# Nanobody variants against a Burkholderiales DUF2147 protein

The target is a DUF2147 domain-containing protein from Burkholderiales.

Target sequence: MMRSMVFLMCSLAALQSAVAATASDVTGLWRSADGQAIIEFKACPDAPSAICGTLVWETTADKADTSCGVHIAKLKSFDGEAWRDGWVYDPRNNKYYKGVVRTNEKGLLIRAYIGTEMLGETEQLTREASLPTAPVCKK

Starting nanobody sequence: EVQLVESGGGLVQPGRSLTLSCAASGFKGIFKTMGWYRQAPGKQRELVAAIDRVEANYADSVKGRFTISRDNAKNSIYLQMNSLRPEDTALYYCAAIELKEGILYWGQGTQVTVSS

The two are predicted to dock like this:
């Protein structure tokens, strides 16, 4: 005999899938797409309501031209989906872009653009639990 | 010399589908971002869809009907246009951006006409 007190559970599960992204989702360590660098995102020391990204490891950290310690990003506002209103910096070509930073199911998305946001380039980064032990960023 | 060559335009009835293609040549490497613009008579050129190495983006007017895709081996992008409407009638341009240099490249355009 079937005794299912079943039907009271219908339709409530759909409401739980509407949870929006949070401003803190971008915090932590993130490895670049090419695996060569790790960027840390955290609240900016000089502006706690903004988010800052810093290069905290790279495969060439022991070389003279290392980018260790370089400010990669500062975004000043979160709109419920993404951090915006700021910049991202590419130390390899010494250029600043407007930036968008958000998370997806694979990790972190950093988008750089000039002019309109739709004409940009996006990098997918993956979360790291901890920094490699070597080479060490001494800056 | 960078060249973007569009193809696949034509005359189609409302509700039908069309696939546009754009092949890029003359660039060292592969463009990270490419897209489609369109310009209807008497209107400004508008971005329809763009694709980079990670994601695609669409204008609200085509979302759910058009799909942009890329084939890096052929250095090409495509625009699958479904459920076409008369208001989709326009000259469609392929575009590519070299973000590092701030350069936007254009194709010559391909005409799409949606009419009974």
């Amino acid at each position: 005999m079937m005794r299912s007190m079943v039907f009271l559970m219908c339709s409530l599960a759909a409401l739980q899938s509407a949870v929006a992204a949070t401003a803190s989702d971008v915090t932590g360590l993130w490895r670049s797409a090419d695996g060569q660098a790790i960027i840390e995102f955290k609240a900016c020391p000089d502006a706690p309501s903004a988010i800052c990204g810093t290069l905290v490891w790279e495969t060439t950290a022991d070389k003279a031209d290392t980018s260790c310690g370089v400010h990669i990003a500062k975004l000043k506002s979160f709109d419920g989906e993404a951090w915006r209103d700021g910049w991202v910096y590419d130390p390899r070509n010494n250029k600043y872009y407007k930036g968008v930073v958000r998370t997806n199911e694979k990790g972190l998305l950093i988008r750089a653009y000039i002019g309109t946001e739709m004409l940009g380039e996006t990098e997918q980064l993956t979360r790291e639990a901890s920094l490699p032990t070597a080479p060490v960023c001494k800056k | 010399e960078v060249q973007l060559v569009e193809s696949g335009g034509g005359l189609v009835q409302p509700g039908r589908s069309l696939t546009l293609s754009c092949a890029a040549s003359g660039f060292k490497g592969i463009f990270k971002t490419m897209g489609w613009y369109r310009q209807a008579p008497g209107k400004q050129r508008e971005l329809v869809a763009a694709i980079d190495r990670v994601e695609a983006n669409y204008a609200d007017s085509v979302k759910g009907r058009f799909t942009i895709s890329r084939d890096n081996a052929k250095n090409s992008i495509y625009l699958q246009m479904n459920s076409l409407r008369p208001e989709d009638t326009a000259l469609y341009y392929c575009a590519a951006i070299e973000l590092k240099e701030g350069i936007l490249y254009w194709g010559q355009g391909t005409q799409v006409t949606v009419s009974s």

All structures and binding effects here are computed estimates that would need confirming by experiment.

## Trial 1: p.Arg53Asn

The CDR2 mutation p.Arg53Asn leaves predicted binding about the same. Neither side chain makes steady contact with the target, which probably explains the indifference. Binder Leu104 picks up a contact with target Leu119, but the starting design remains the baseline, the best design so far.

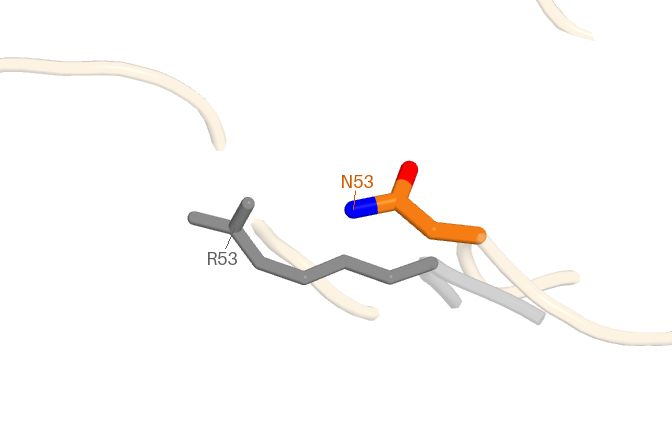
The p.Arg53Asn site, with the old side chain in gray and the new in orange; target residues, blue in close-ups, are too distant to appear here. Here and below, any dashes link polar atoms that lie close in one sampled model; a bond that most other predictions lack is treated as absent in the text.

## Trial 2: p.Val54Ser

Next door, p.Val54Ser brings a large predicted loss. The valine rests against target Thr122, on a strand, whereas the serine variant cannot be placed reliably on the target. Losing nonpolar surface is a plausible cause, though there are no dependable new contacts to compare.

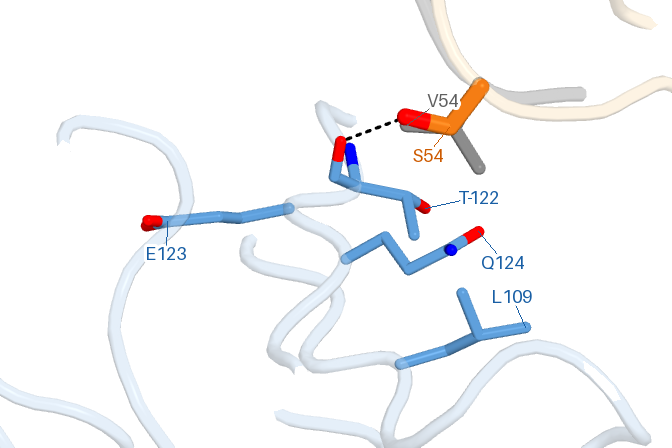
Mutation p.Val54Ser beside target Leu109, Thr122, Glu123 and Gln124.

## Trial 3: p.Lys100Ser

In CDR3, p.Lys100Ser is favored by the calculation and joins the baseline. Lysine leans on target Asn93, while serine only grazes Asn93, Lys95 and Tyr97. The benefit may come from removing a long, flexible, positive side chain near the target's positive Lys95.

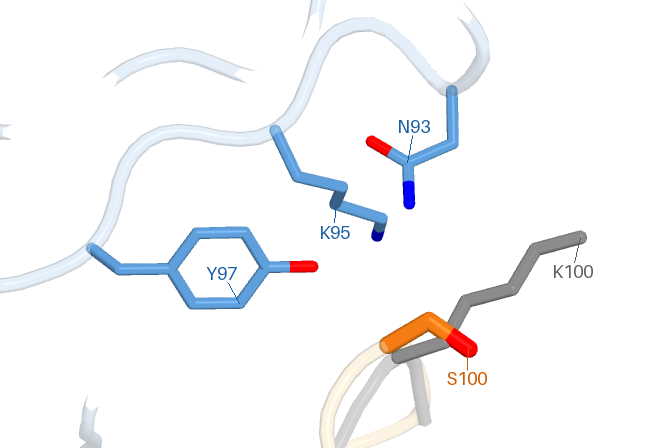
Mutation p.Lys100Ser with target Asn93, Lys95 and Tyr97.

## Trial 4: p.Asp52Pro

With p.Asp52Pro in CDR2, the modelled interface deteriorates sharply. The aspartate forms a salt bridge with target Arg111, lies against Glu121 and Thr122, and hydrogen-bonds to both the backbone and side chain of Thr122. Proline can supply neither the charge nor those hydrogen bonds, which may be why no convincing binding arrangement emerges.

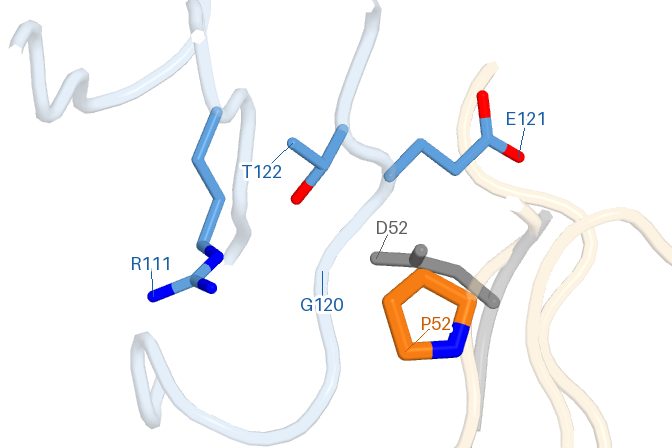
Target Arg111, Gly120, Glu121 and Thr122 around p.Asp52Pro.

## Trial 5: p.Asp52His

At the same position, p.Asp52His is computed to be strongly unfavorable. The binder's placement again becomes uncertain. Histidine can form hydrogen bonds, but it is bulkier than aspartate and has no negative charge to offer target Arg111, suggesting that polarity alone is insufficient.

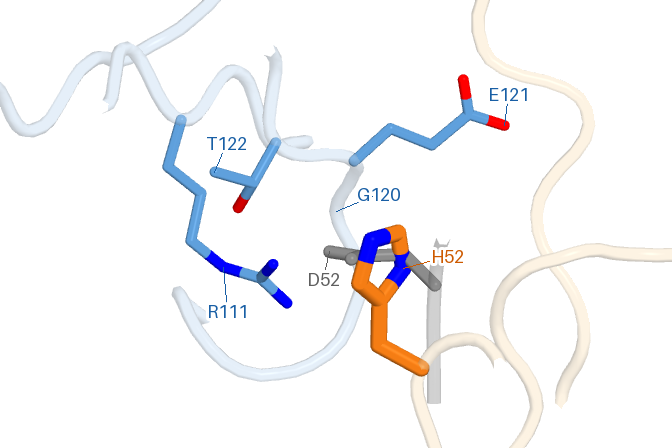
Mutation p.Asp52His with target Arg111, Gly120, Glu121 and Thr122.

## Trial 6: p.Ile97Leu

The CDR3 mutation p.Ile97Leu gives a predicted gain and is carried forward. Both isomers sit against Leu119 in a target loop. Binder Leu104 now meets that residue too, while binder Thr33 loses its contact with it. Moving the side chain's branch point may let this hydrophobic cluster fit together more comfortably.

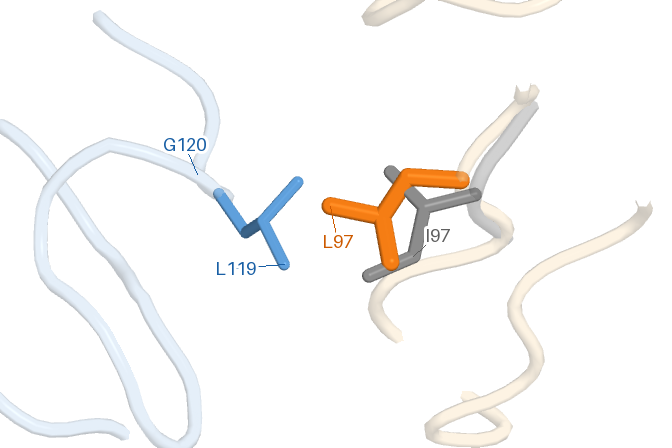
Mutation p.Ile97Leu next to target Leu119 and Gly120.

## Trial 7: p.Val54Asn

The modelled interaction gets much weaker with p.Val54Asn. In the current baseline, valine lies across target Thr122, Glu123 and Gln124. Asparagine retains only Thr122, adding a hydrogen bond to its backbone. Together with the serine result, this suggests that nonpolar packing along the strand is worth more here than a polar group.

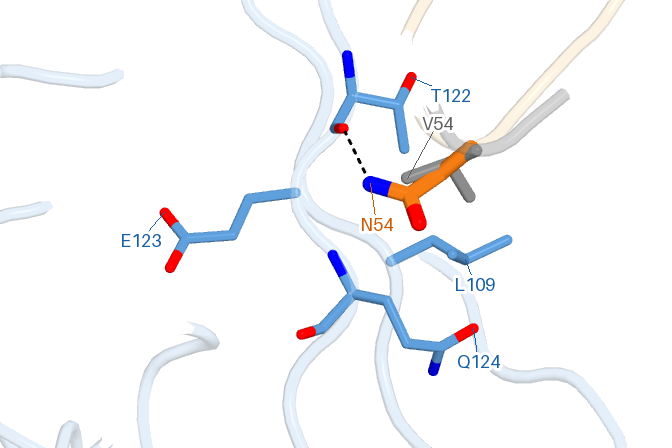
Target Leu109, Thr122, Glu123 and Gln124 around p.Val54Asn.

## Trial 8: p.Ala50Pro

The calculation disfavors p.Ala50Pro in CDR2. Alanine just brushes target Met118, and proline makes fuller contact, but binder Glu55 stops packing against target Thr122. Proline restricts the backbone and removes an amide hydrogen, so it may disturb CDR2 enough to outweigh the added contact.

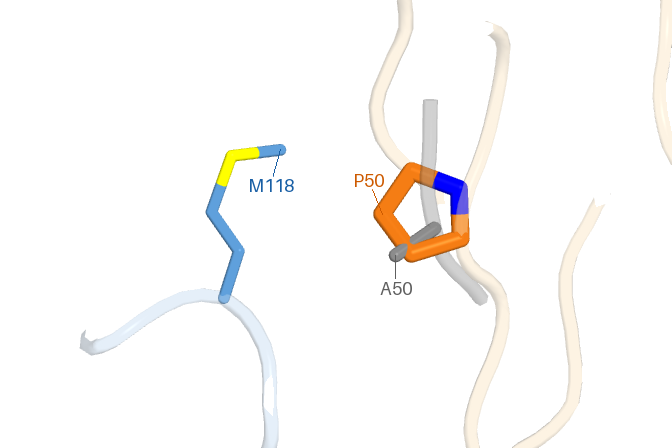
Mutation p.Ala50Pro beside target Met118.

## Trial 9: p.Gly102Ser

In CDR3, p.Gly102Ser is computed to be essentially neutral, so the baseline keeps glycine. Either residue only skims target Ile114, and a new contact between binder Thr33 and target Gly120 brings no clear advantage. There seems to be room here for a small side chain, but little for it to do.

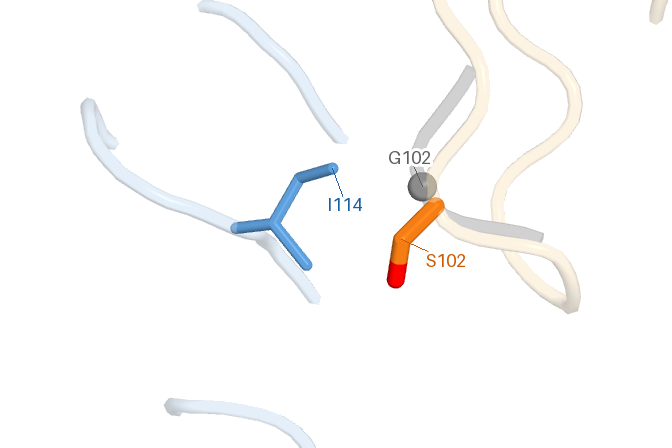
Mutation p.Gly102Ser near target Ile114.

## Trial 10: p.Asp52Leu

Back in CDR2, p.Asp52Leu produces a large predicted loss. Leucine presses against target Arg111, Gly120 and Glu121, but gives up the salt bridge to Arg111 and the hydrogen bond to the Thr122 backbone. Elsewhere, binder Thr33 gains contacts with target Leu119 and Gly120, and binder Asn57 hydrogen-bonds to the backbone of target Met118. These additions apparently cannot replace the carboxylate.

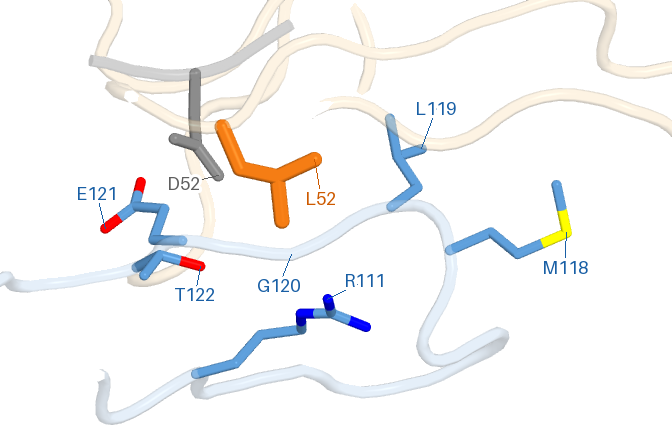
Mutation p.Asp52Leu with target Arg111 and the stretch from Met118 to Thr122.

## Trial 11: p.Asp52Ser

The mutation p.Asp52Ser is heavily disfavored by the calculation. Serine scarcely reaches target Arg111, Gly120 and Thr122, and the aspartate's salt bridge and backbone hydrogen bond disappear, although binder Thr33 gains contact with target Gly120. With proline, histidine, leucine and serine all faring badly, the likeliest explanation is a need for a well-placed negative charge.

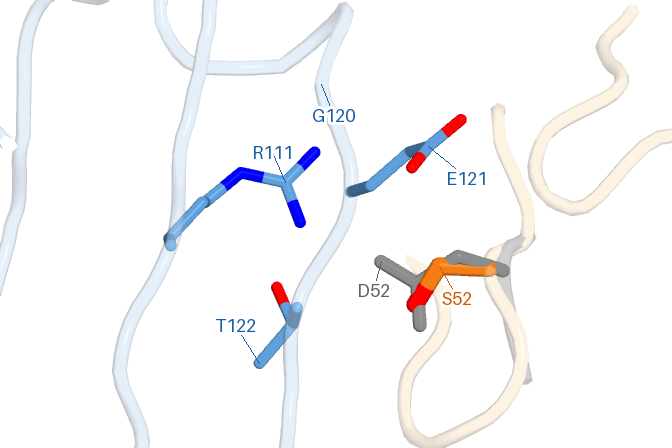
Target Arg111, Gly120, Glu121 and Thr122 around p.Asp52Ser.

## Trial 12: p.Glu55Thr

With p.Glu55Thr in CDR2, the modelled interaction gets weaker. Glutamate forms salt bridges with target Arg102 and Arg111, and both touches and hydrogen-bonds to Thr122. The shorter, neutral threonine manages only a hydrogen bond to Arg111. Binder Asp52 gains packing against target Thr122, but this seems too little to offset the lost charge pairing.

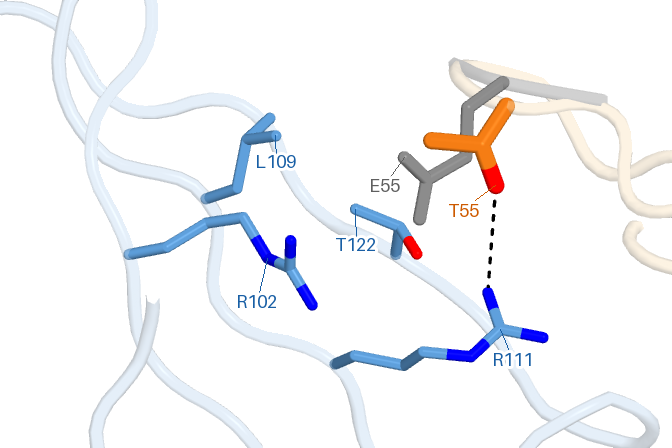
Mutation p.Glu55Thr with target Arg102, Leu109, Arg111 and Thr122.

## Trial 13: p.Tyr58His

The modelled interface improves with p.Tyr58His, and this CDR2 mutation enters the baseline. Both rings make only glancing contact with target Met118. Binder Leu99 loses its contact with target Tyr113, and the backbone of binder Ser100 loses a hydrogen bond to target Lys95. The contacts do not explain the gain.

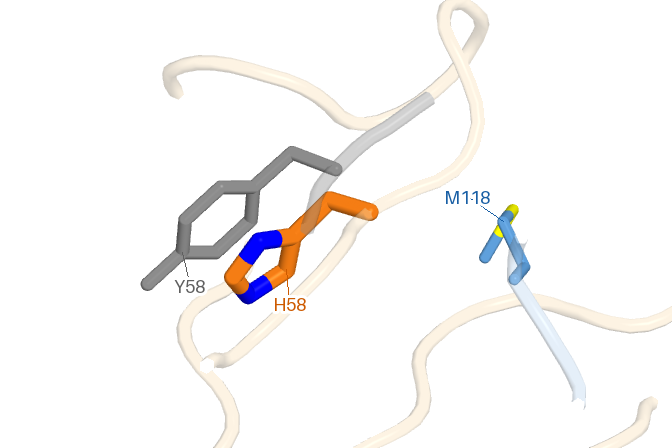
Mutation p.Tyr58His near target Met118.

## Trial 14: p.Glu55Val

The mutation p.Glu55Val is computed to be unfavorable. Valine still touches target Thr122, but loses the hydrogen bond to it and the salt bridges to Arg102 and Arg111. Binder Asp52 picks up a hydrogen bond and packing with that threonine. As in the earlier trial at position 55, the missing negative charge is the probable cost.

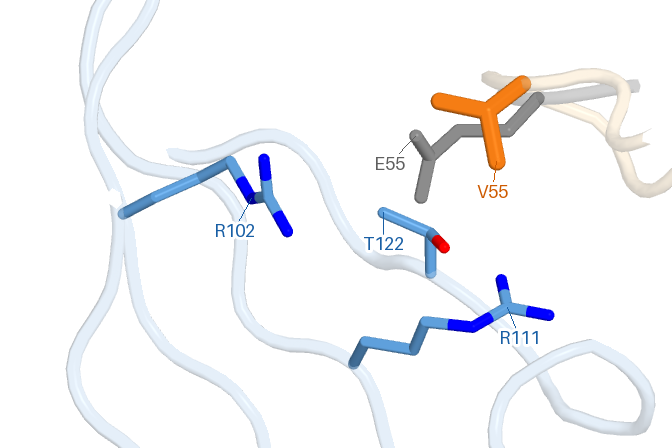
Target Arg102, Arg111 and Thr122 around p.Glu55Val.

## Trial 15: p.Ala59Phe

Also in CDR2, p.Ala59Phe leads to a predicted loss. Despite its size, phenylalanine stays at the fringe of target Met118, just as alanine does. Binder Asp52 and Leu99 gain contacts with target Thr122 and Tyr113, respectively, so the contacts offer no clear reason for the decline.

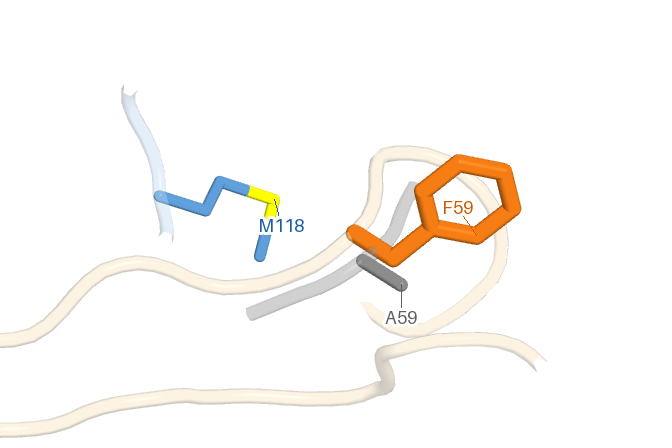
Mutation p.Ala59Phe beside target Met118.

## What this target wants from a binder

The best design overall carries p.Tyr58His/p.Ile97Leu/p.Lys100Ser. It shows a large predicted gain over the start, and its interface is modelled with confidence.

Final nanobody sequence: EVQLVESGGGLVQPGRSLTLSCAASGFKGIFKTMGWYRQAPGKQRELVAAIDRVEANHADSVKGRFTISRDNAKNSIYLQMNSLRPEDTALYYCAALELSEGILYWGQGTQVTVSS

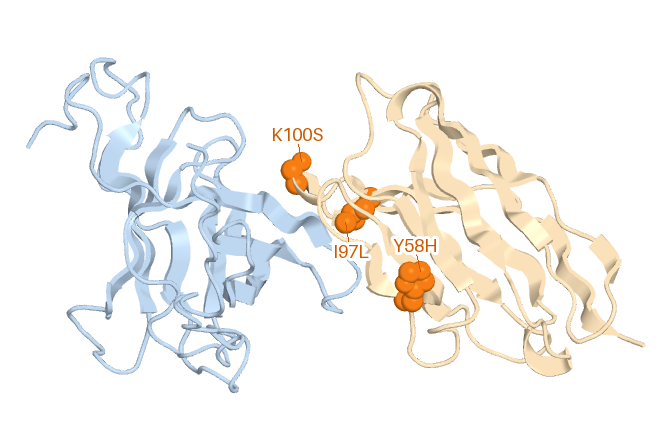
The final complex, with the target in pale blue, the binder in pale orange and the side chains of p.Tyr58His/p.Ile97Leu/p.Lys100Ser as orange spheres.

Above all, the predictions favor acidic CDR2 residues facing the arginines on the target's strands. Binder Asp52 pairs with target Arg111 and hydrogen-bonds to the Thr122 backbone, while binder Glu55 reaches both target Arg102 and Arg111. Every replacement tried at either position is disfavored, most severely at 52. Between them, the nonpolar Val54 against target Thr122 is strongly preferred to serine or asparagine.

The target's hydrophobic loop residues are met largely by leucines in the model. Binder Leu97, favored over isoleucine, joins Leu104 on target Leu119. Binder Leu47 and Asn57 cover target Met118, and binder Leu99 spans target Ile114 and the strand residues Tyr97 and Ala112. From CDR1, Lys32 rests on target Glu121 and Thr33 hydrogen-bonds to the backbone of target Gly120. Of these binder positions, only 97 is varied, so the others' preferences remain untested.

At the edges, the predictions favor serine over lysine at binder position 100 and histidine over tyrosine at 58. They argue against proline at 50, phenylalanine at 59, and trading the salt bridges or the Val54 packing for other contacts.